# Side-chain replacements in a nanobody against an ArsR family regulator

The target is an ArsR family transcriptional regulator from an unclassified Aquabacterium.

Target sequence, possibly one domain of the protein: MNVSASVAKIVGVLSCYLRQNPLASDTLVGIAQWWLKSDEVSLVDLAHALKQMEQAGVIEASNAADGQVRYRRTGLNAKVDEALDRFIADS

Starting nanobody, numbered sequentially along the chain: QVQLQESGGGLVQAGGSLRLSCAASGRTSLINLVGWFRQAPGKEREFVTAINVVDLATNYADSVKGRFTISRDNAKNTAYLQMNSLKPEDTAVYYCAGTGRYRARRAEEYKYWGQGTQVTVSS

Modelled complex:
């Protein structure tokens, strides 16, 4: 599996998760463990997927008080829903 | 597969410093943690430190805290181990290791191994 195909699959899974769990927020490792339900997914590929989704405006990163970076969807509106649905269809 | 190559070992006087490197090549997406282990003659491999390849979180054995620092150059897929205030007890073969796990301190949890580099600390 090439990096581009793996990243696209991860984007689809994350998009589906955020459609079903619109208030979800977690760290990189937390997303791997709990959203992707994986003990060994490539964190490099996950980071690329999150960057792609951040560039598309559907995910945002924030620094928590403990210094850890957390990710969540940018909004609960139809525009973000449509973008997530497009990622799912394209994945 | 993943290939790991250590470098930077050698002979150094007690109190001195060395920097080890671990260059990763091949399917490096299979690695989420890079760690260092060491093995003195007649002993089992001992965990030294590990770093997460993305968030750069680190973990150190108590025996090296404050003296050793692990770091990573993401562009080069290379981890570094800076060893300061070296003691004769630090004499060992140092192995770079890689795993797809997110947290791991036991050698059995690491799938990929380098060939090792000798560090000798003279008194």
């Amino acid at each position: 599996m090439n990096v581009s195909a793996s990243v696209a699959k991860i984007v689809g899974v994350l998009s589906c998760y955020l459609r079903q769990n619109p208030l979800a927020s977690d760290t990189l490792v937390g997303i791997a463990q709990w959203w992707l339900k994986s003990d060994e997914v490539s964190l490099v590929d996950l980071a690329h997927a999150l960057k792609q989704m951040e560039q598309a405006g559907v995910i945002e990163a924030s620094n928590a008080a403990d210094g850890q970076v957390r990710y969540r969807r940018t909004g609960l509106n139809a525009k973000v829903d449509e973008a997530l649905d497009r990622f799912i269809a394209d994945s | 597969q993943v290939q790991l190559q250590e470098s930077g070992g050698g002979l150094v006087q007690a109190g001195g410093s060395l920097r080890l490197s671990c260059a990763a090549s091949g399917r490096t997406s299979l690695i989420n943690l890079v760690g260092w282990f060491r093995q003195a003659p007649g002993k089992e491999r001992e965990f030294v430190t590990a770093i997460n390849v993305v968030d750069l979180a680190t973990n150190y054995a108590d025996s090296v805290k404050g003296r050793f620092t692990i770091s990573r150059d993401n562009a080069k897929n290379t981890a570094y181990l800076q060893m300061n205030s070296l003691k004769p007890e630090d004499t060992a073969v140092y192995y770079c290791a890689g795993t797809g796990r997110y947290r791991a301190r036991r050698a059995e949890e690491y799938k990929y191994w380098g060939q090792g580099t000798q560090v000798t600390v003279s008194s």

Every structure and binding outcome described here was predicted by computation, and none was measured.

Step 1. The first replacement was N32F in CDR1 of the starting nanobody, the initial baseline. The binder's Asn32 had hydrogen-bonded to the backbone of target Val41 and Leu43 and rested against Leu43. The result was a large predicted loss. No reliable complex emerged, probably because a bulky phenyl ring cannot supply the amide's hydrogen bonds.

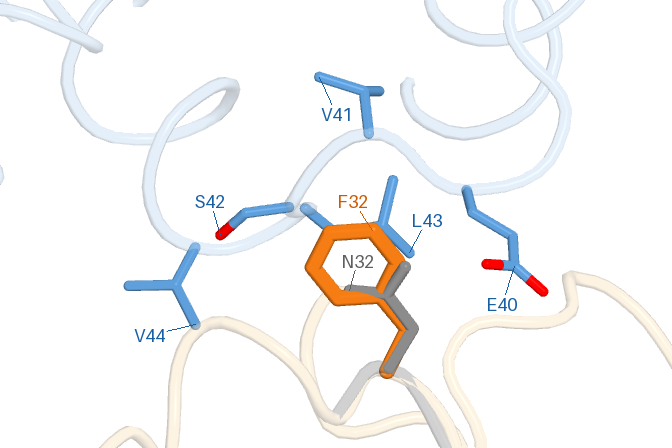
N32F overlaid on the baseline's pose near target Val41, Ser42 and Leu43, with the old side chain gray, the new one orange and target residues blue. Only one of the repeated predictions is pictured each time, with dashes for its possible hydrogen bonds; the text follows the consensus of the predictions, so the two can differ.

Step 2. N52R in CDR2 was paired with G100E in CDR3. The binder's Asn52 had only grazed target Val29 and Leu43, and Gly100 had grazed target Asp39 and Glu40. Computed binding fell sharply. The binder's placement became uncertain. Glutamate may have been repelled by the acidic target loop, or arginine may have been too large, and the pair could not separate these explanations.

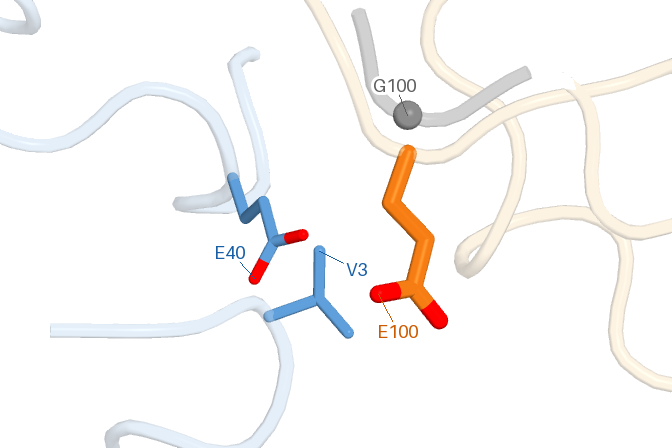
G100E beside target Val3 and Glu40.

Step 3. N52S and G100I changed the same two lightly engaged binder residues. This variant ranked lower than the baseline. Ser52 just brushed target Leu43, while Ile100 lay against target Val3 and Glu40. The binder's Leu30 also reached Val3, but its Tyr102 stopped packing against Glu40. The added nonpolar contact may have come at the tyrosine's expense, although either replacement could have caused the decline.

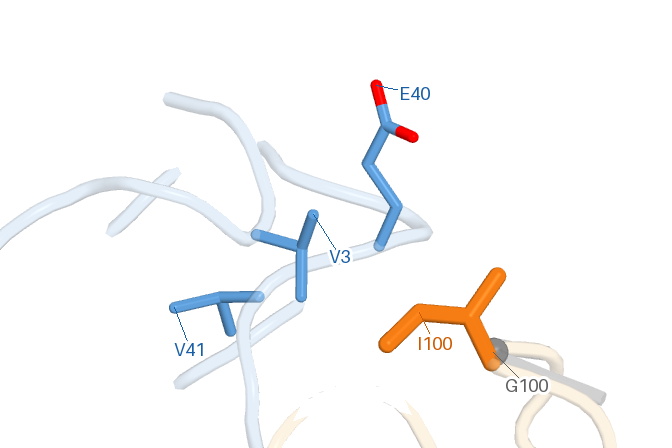
G100I with target Val3, Glu40 and Val41.

Step 4. G100L alone gave a side chain to the binder's Gly100, at the fringe of target Asp39 and Glu40. Computed binding was essentially unchanged, and the baseline was retained. Leu100 and the binder's Leu30 both met target Val3, while Tyr102 again gave up its packing against Glu40. There was evidently room for leucine, but the contacts gained and lost may have cancelled.

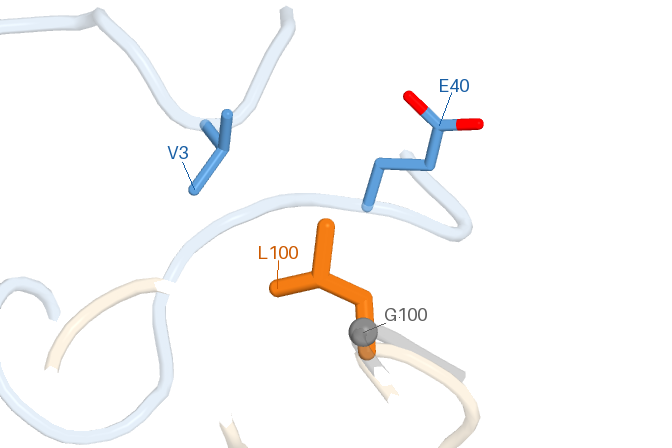
G100L near target Val3 and Glu40.

Step 5. G100D and Y102E made two CDR3 positions acidic. Gly100 had made little contact, whereas Tyr102 had packed against target Val29, Ala32, Gln33, Ser38, Asp39, Glu40 and Leu43 and hydrogen-bonded to the backbone of Ser38, Glu40 and Val41. A steep predicted loss followed. No dependable pose was found. Removing the ring and bringing negative charge toward an acidic loop were both plausible causes.

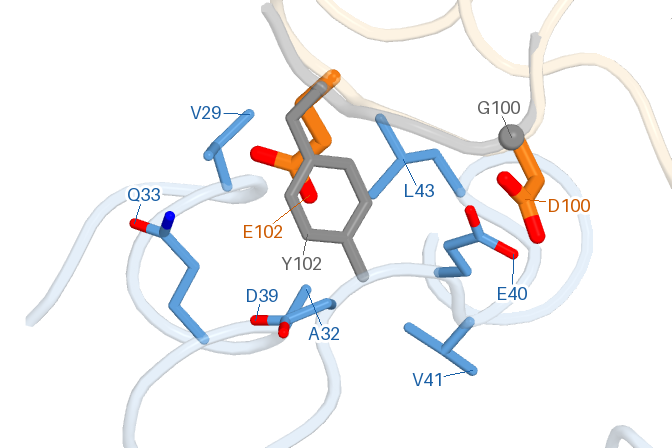
Y102E and G100D superimposed on the baseline's pose, with target Ala32, Asp39, Glu40 and Leu43.

Step 6. G100D was next made by itself, replacing the binder glycine that skirted target Asp39 and Glu40. The design ranked far lower. It too lacked a credible pose, so aspartate alone was enough to disrupt the model. Since leucine had been tolerated here, charge repulsion was a likelier cause than the mere addition of a side chain.

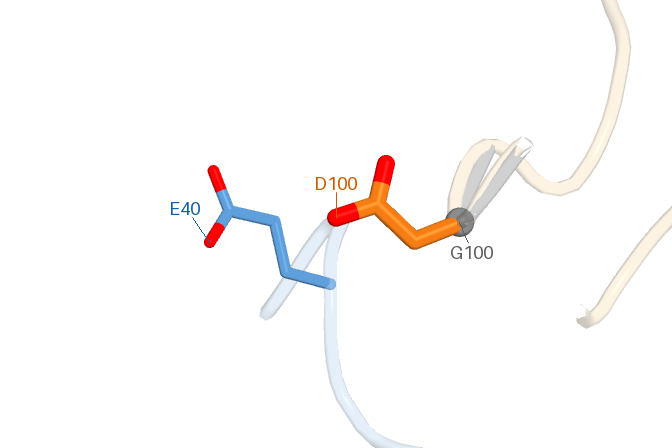
G100D next to target Glu40.

Step 7. D55L altered CDR2, where the binder's Asp55 had made only glancing contact with target Leu28 and Val29. Computed binding went up, and the variant became the baseline. Leu55 packed against Leu28. A nonpolar side chain probably suited this hydrophobic helix surface better than a carboxylate, which is costly to strip of water.

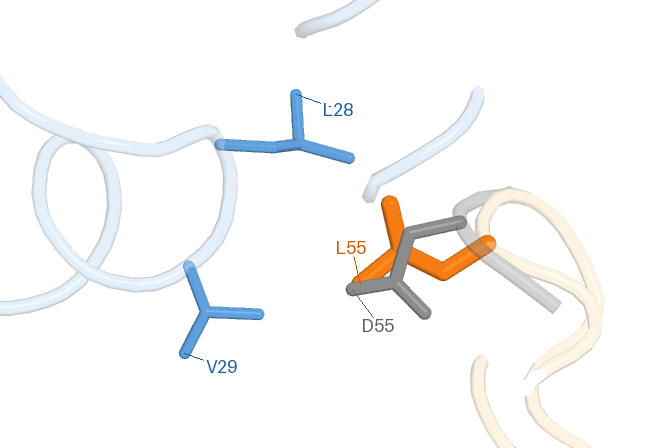
D55L facing target Leu28 and Val29.

Step 8. N32V in CDR1 was combined with R103E in CDR3. The binder's Asn32 had bonded to the backbone of target Val41 and Leu43, while Arg103 had no lasting contact with the target. The pair brought a large predicted loss. The complex could not be modelled with confidence. Valine lacks the hydrogen-bonding amide, and the charge reversal may have been unwelcome near an acidic surface, but neither effect was isolated.

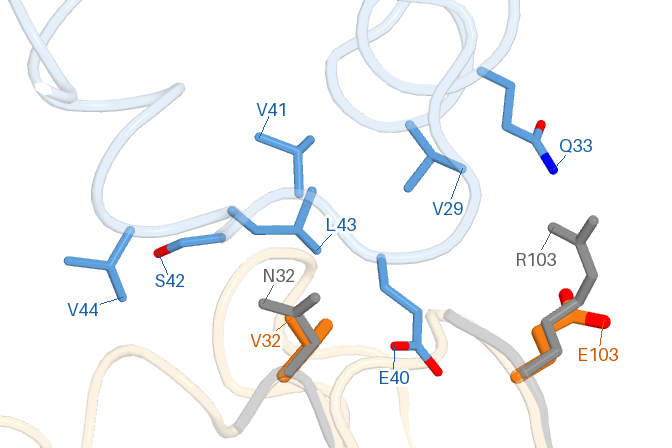
N32V and R103E placed on the baseline's pose, with target Gln33, Glu40, Val41 and Leu43.

Step 9. S29N changed the CDR1 residue Ser29, which had formed a backbone hydrogen bond with target Ser42. This gave a predicted gain and was carried forward with D55L. The binder's Asn29 kept that bond and added one to target Asp45. The longer side chain probably put a hydrogen-bond donor within reach of the helical aspartate.

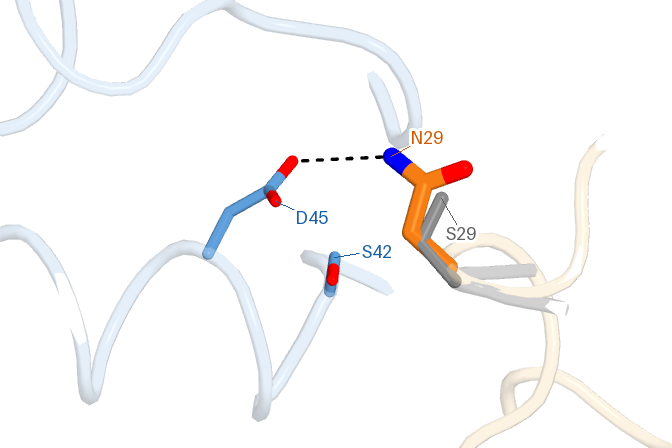
S29N with target Ser42 and Asp45.

Step 10. Y102G removed the binder side chain that had lain between the target helix bearing Val29, Ala32 and Gln33 and the loop around Glu40. Computed binding went down drastically. No convincing pose remained. Glycine offered neither the ring's packing surface nor its hydroxyl, which suggested that Tyr102 anchored the interface.

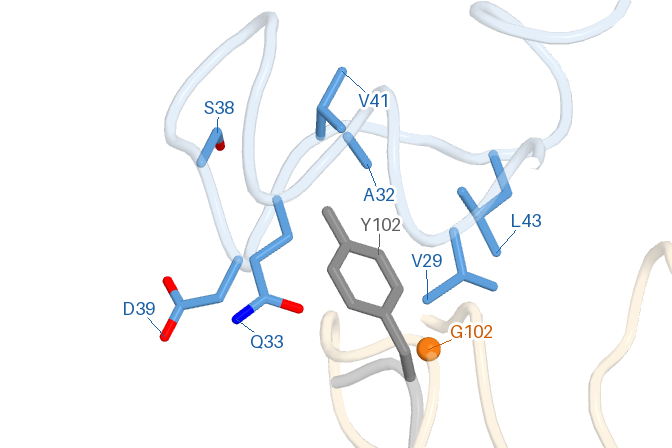
Y102G amid target Val29, Ala32, Gln33, Asp39 and Leu43.

Step 11. L55V shortened the binder's Leu55, which had rested on target Leu28. The variant ranked lower, so leucine stayed. Val55 still contacted Leu28, but the binder's Tyr102 lost its hydrogen bond to the backbone of target Ser38. The shorter side chain may have shifted the whole binder a little, implying that reach mattered as well as hydrophobicity.

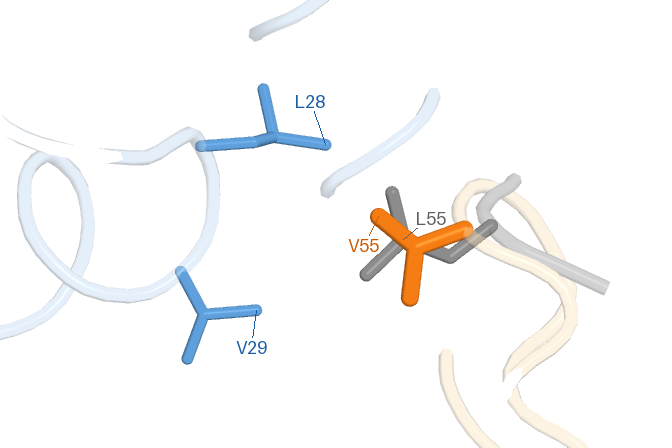
L55V opposite target Leu28 and Val29.

Step 12. Y102W enlarged the ring of the binder's Tyr102, which had packed between helix and loop and bonded to the backbone of target Ser38, Glu40 and Val41. The predicted loss was large. Trp102 still occupied the site, but kept only the Val41 bond and lost contact with target Val29 and Gln33. Elsewhere in the binder, Leu55 moved from target Leu28 to Val29, Leu30 met Ser4, and Asn32 bonded to the Glu40 backbone. The bigger ring, lacking a hydroxyl, appeared to force a rearrangement that these new contacts could not repay.

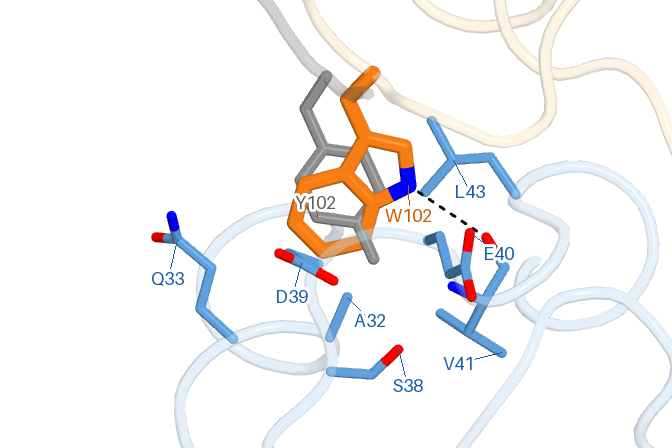
Y102W among target Ala32, Ser38, Glu40, Val41 and Leu43.

Step 13. A57S in CDR2 was made together with G100L in CDR3. The binder's Ala57 had no persistent target contact, and Gly100 still only skimmed target Asp39 and Glu40. The design ranked higher, and both replacements entered the baseline. Leu100 packed against target Val3 and Glu40, while the binder's Asn29 gained contact with target Val44 and Tyr102 with Val41. Ser57 made no stable contact. Closer packing could explain the gain, but G100L had been neutral in step 4, so Ser57 or the replacements adopted since then may also have contributed.

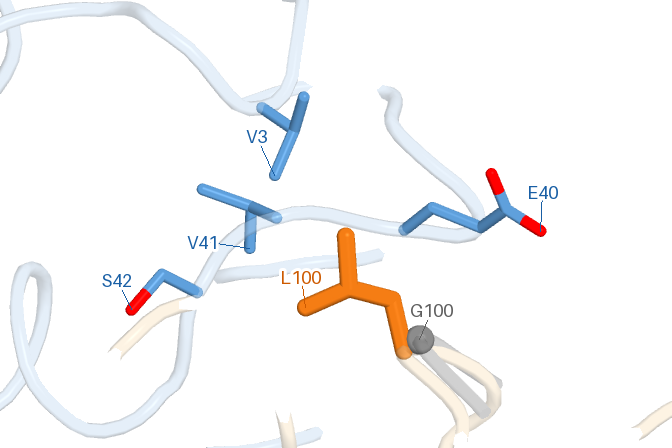
G100L alongside target Val3, Glu40, Val41 and Ser42.

Step 14. L100G and Y102G stripped two side chains from CDR3. Leu100 had covered target Val3 and Glu40, and Tyr102 had bridged the target's helix and loop. Computed binding dropped steeply. The binder no longer had a well-defined position. Glycine at 100 had been workable earlier, so the missing tyrosine was the likelier cause, in agreement with step 10.

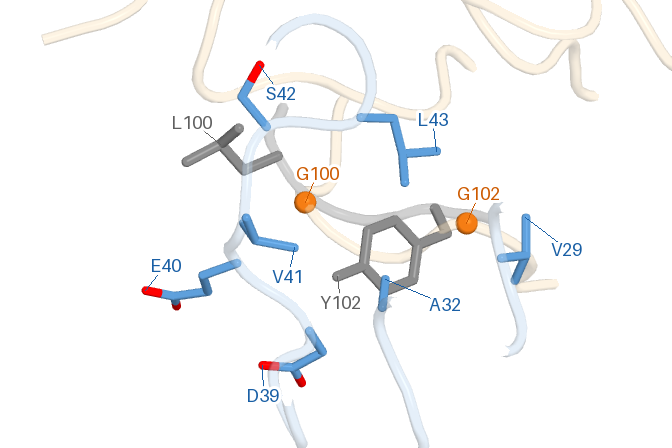
Y102G and L100G with target Val29, Ala32, Glu40 and Leu43.

Step 15. N52P replaced the CDR2 residue Asn52, which had only a marginal contact with target Leu43. The variant ranked much lower. Pro52 made no sustained contact, the binder's Asn29 left target Val44, and Tyr102 stopped packing against target Ser38 and Val41. Proline restricts the backbone and lacks an amide hydrogen, so it may have distorted CDR2 and loosened the interface indirectly.

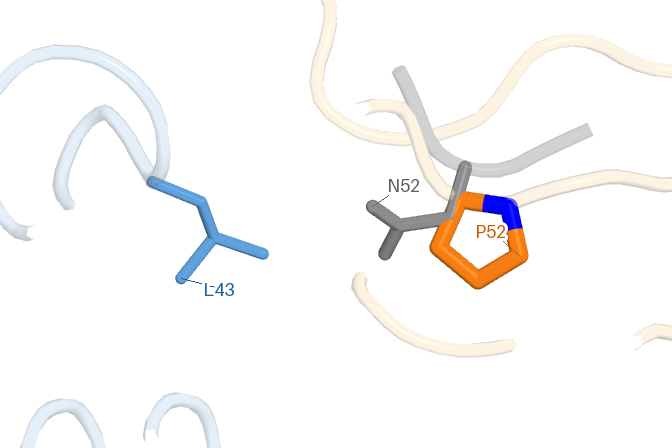
N52P near target Leu43.

Step 16. N29F and N32H put rings in place of two CDR1 asparagines. Asn29 had bonded to target Ser42 and Asp45 and packed against Val44 and Asp45, while Asn32 had bonded to the backbone of Val41 and Leu43. The outcome was a heavy predicted loss. No trustworthy pose was obtained. Phenylalanine could not reproduce the bond to Asp45, and histidine may not have matched the amide's geometry, though their shares of the loss were unknown.

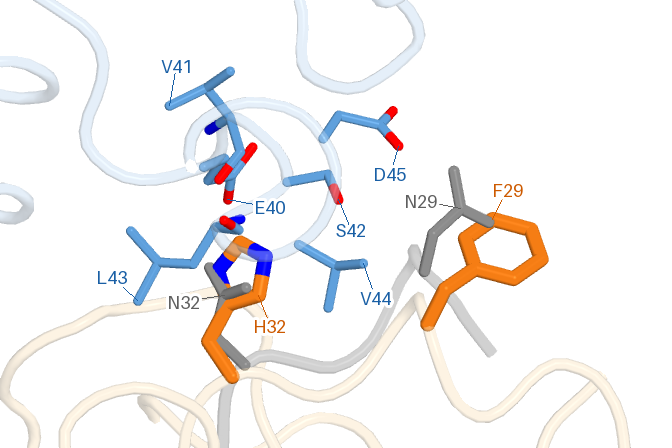
N32H and N29F along target Val41, Ser42, Leu43, Val44 and Asp45.

Step 17. N29D was joined with Y102G. The binder's Asn29 had hydrogen-bonded to target Asp45, and Tyr102 had filled the site beside target Ala32 and Leu43. Computed binding went far down. The pose was again unresolved. Aspartate might be repelled by Asp45, but Y102G alone had already caused such a collapse, so little could be learned about position 29.

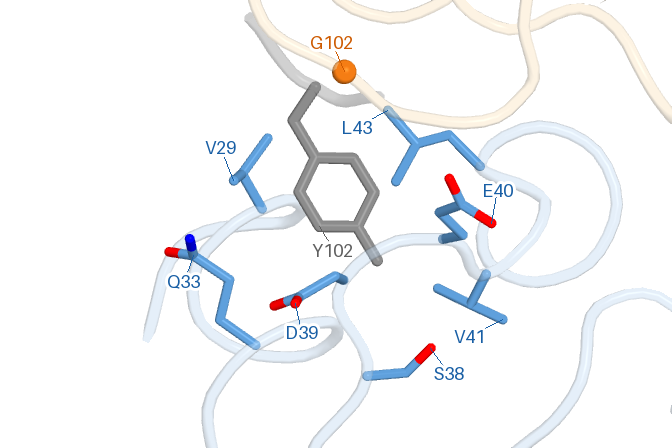
Y102G laid over the baseline's pose, with target Val29, Gln33, Glu40 and Leu43.

Step 18. L100I exchanged the binder's Leu100, in contact with target Val3 and Glu40, for its isomer. A predicted loss resulted, and leucine was kept. Ile100 touched the same target residues, but the binder's Tyr102 lost its packing against target Ser38 and Val41. Branching close to the backbone may have nudged the tyrosine aside, consistent with the lower ranking of the isoleucine-containing pair in step 3.

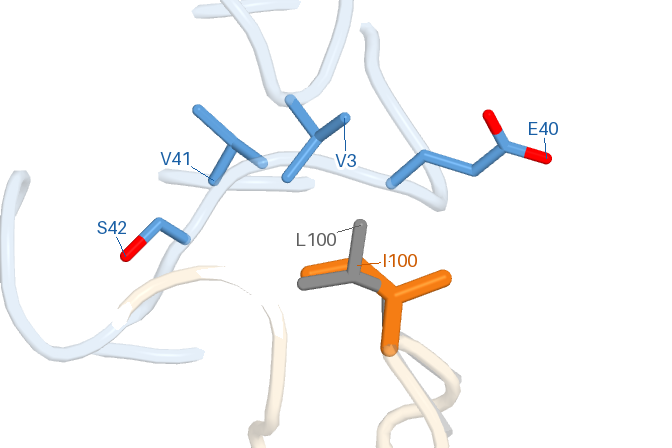
L100I beside target Val3, Glu40, Val41 and Ser42.

The best design was the baseline reached in step 13, carrying S29N, D55L, A57S and G100L. It ranked far higher than the starting nanobody and had a confidently predicted interface.

Final sequence: QVQLQESGGGLVQAGGSLRLSCAASGRTNLINLVGWFRQAPGKEREFVTAINVVLLSTNYADSVKGRFTISRDNAKNTAYLQMNSLKPEDTAVYYCAGTLRYRARRAEEYKYWGQGTQVTVSS

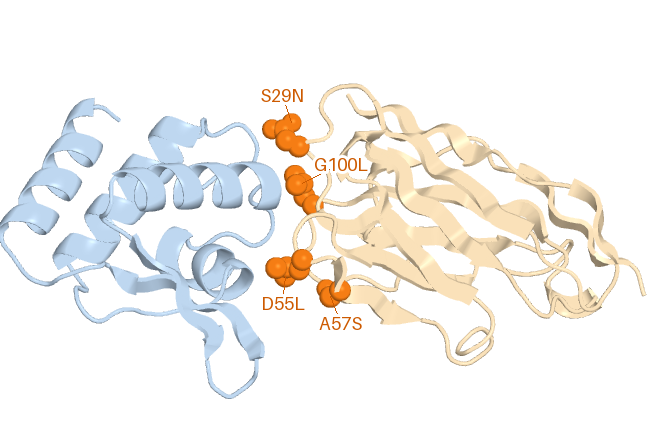
The final complex, with the target pale blue, the binder pale orange and side chains that differ from the start as orange spheres.

For this target, the predictions favored a binder that hydrogen-bonded to the backbone from Ser38 to Leu43 while covering the nonpolar surfaces nearby. The binder's Tyr102 was central, combining a ring of suitable size with polar contacts, and neither glycine nor tryptophan could stand in for it. Small amides suited CDR1, with Asn32 bonding to the backbone of target Val41 and Leu43, and Asn29 reaching target Asp45.

Around these residues, the models preferred leucine to a beta-branched side chain, both at binder position 55, against target Leu28, and at position 100, against target Val3 and Glu40. The binder's Val54 packed against target Leu28, Leu43 and Val44 but was never varied, and the value of Ser57 remained unresolved. The predictions argued against negative charge at 100 near the target's acidic loop, a carboxylate at 55, a phenyl ring at 32 and proline at 52, and more generally against changes that disturbed the seating of Tyr102.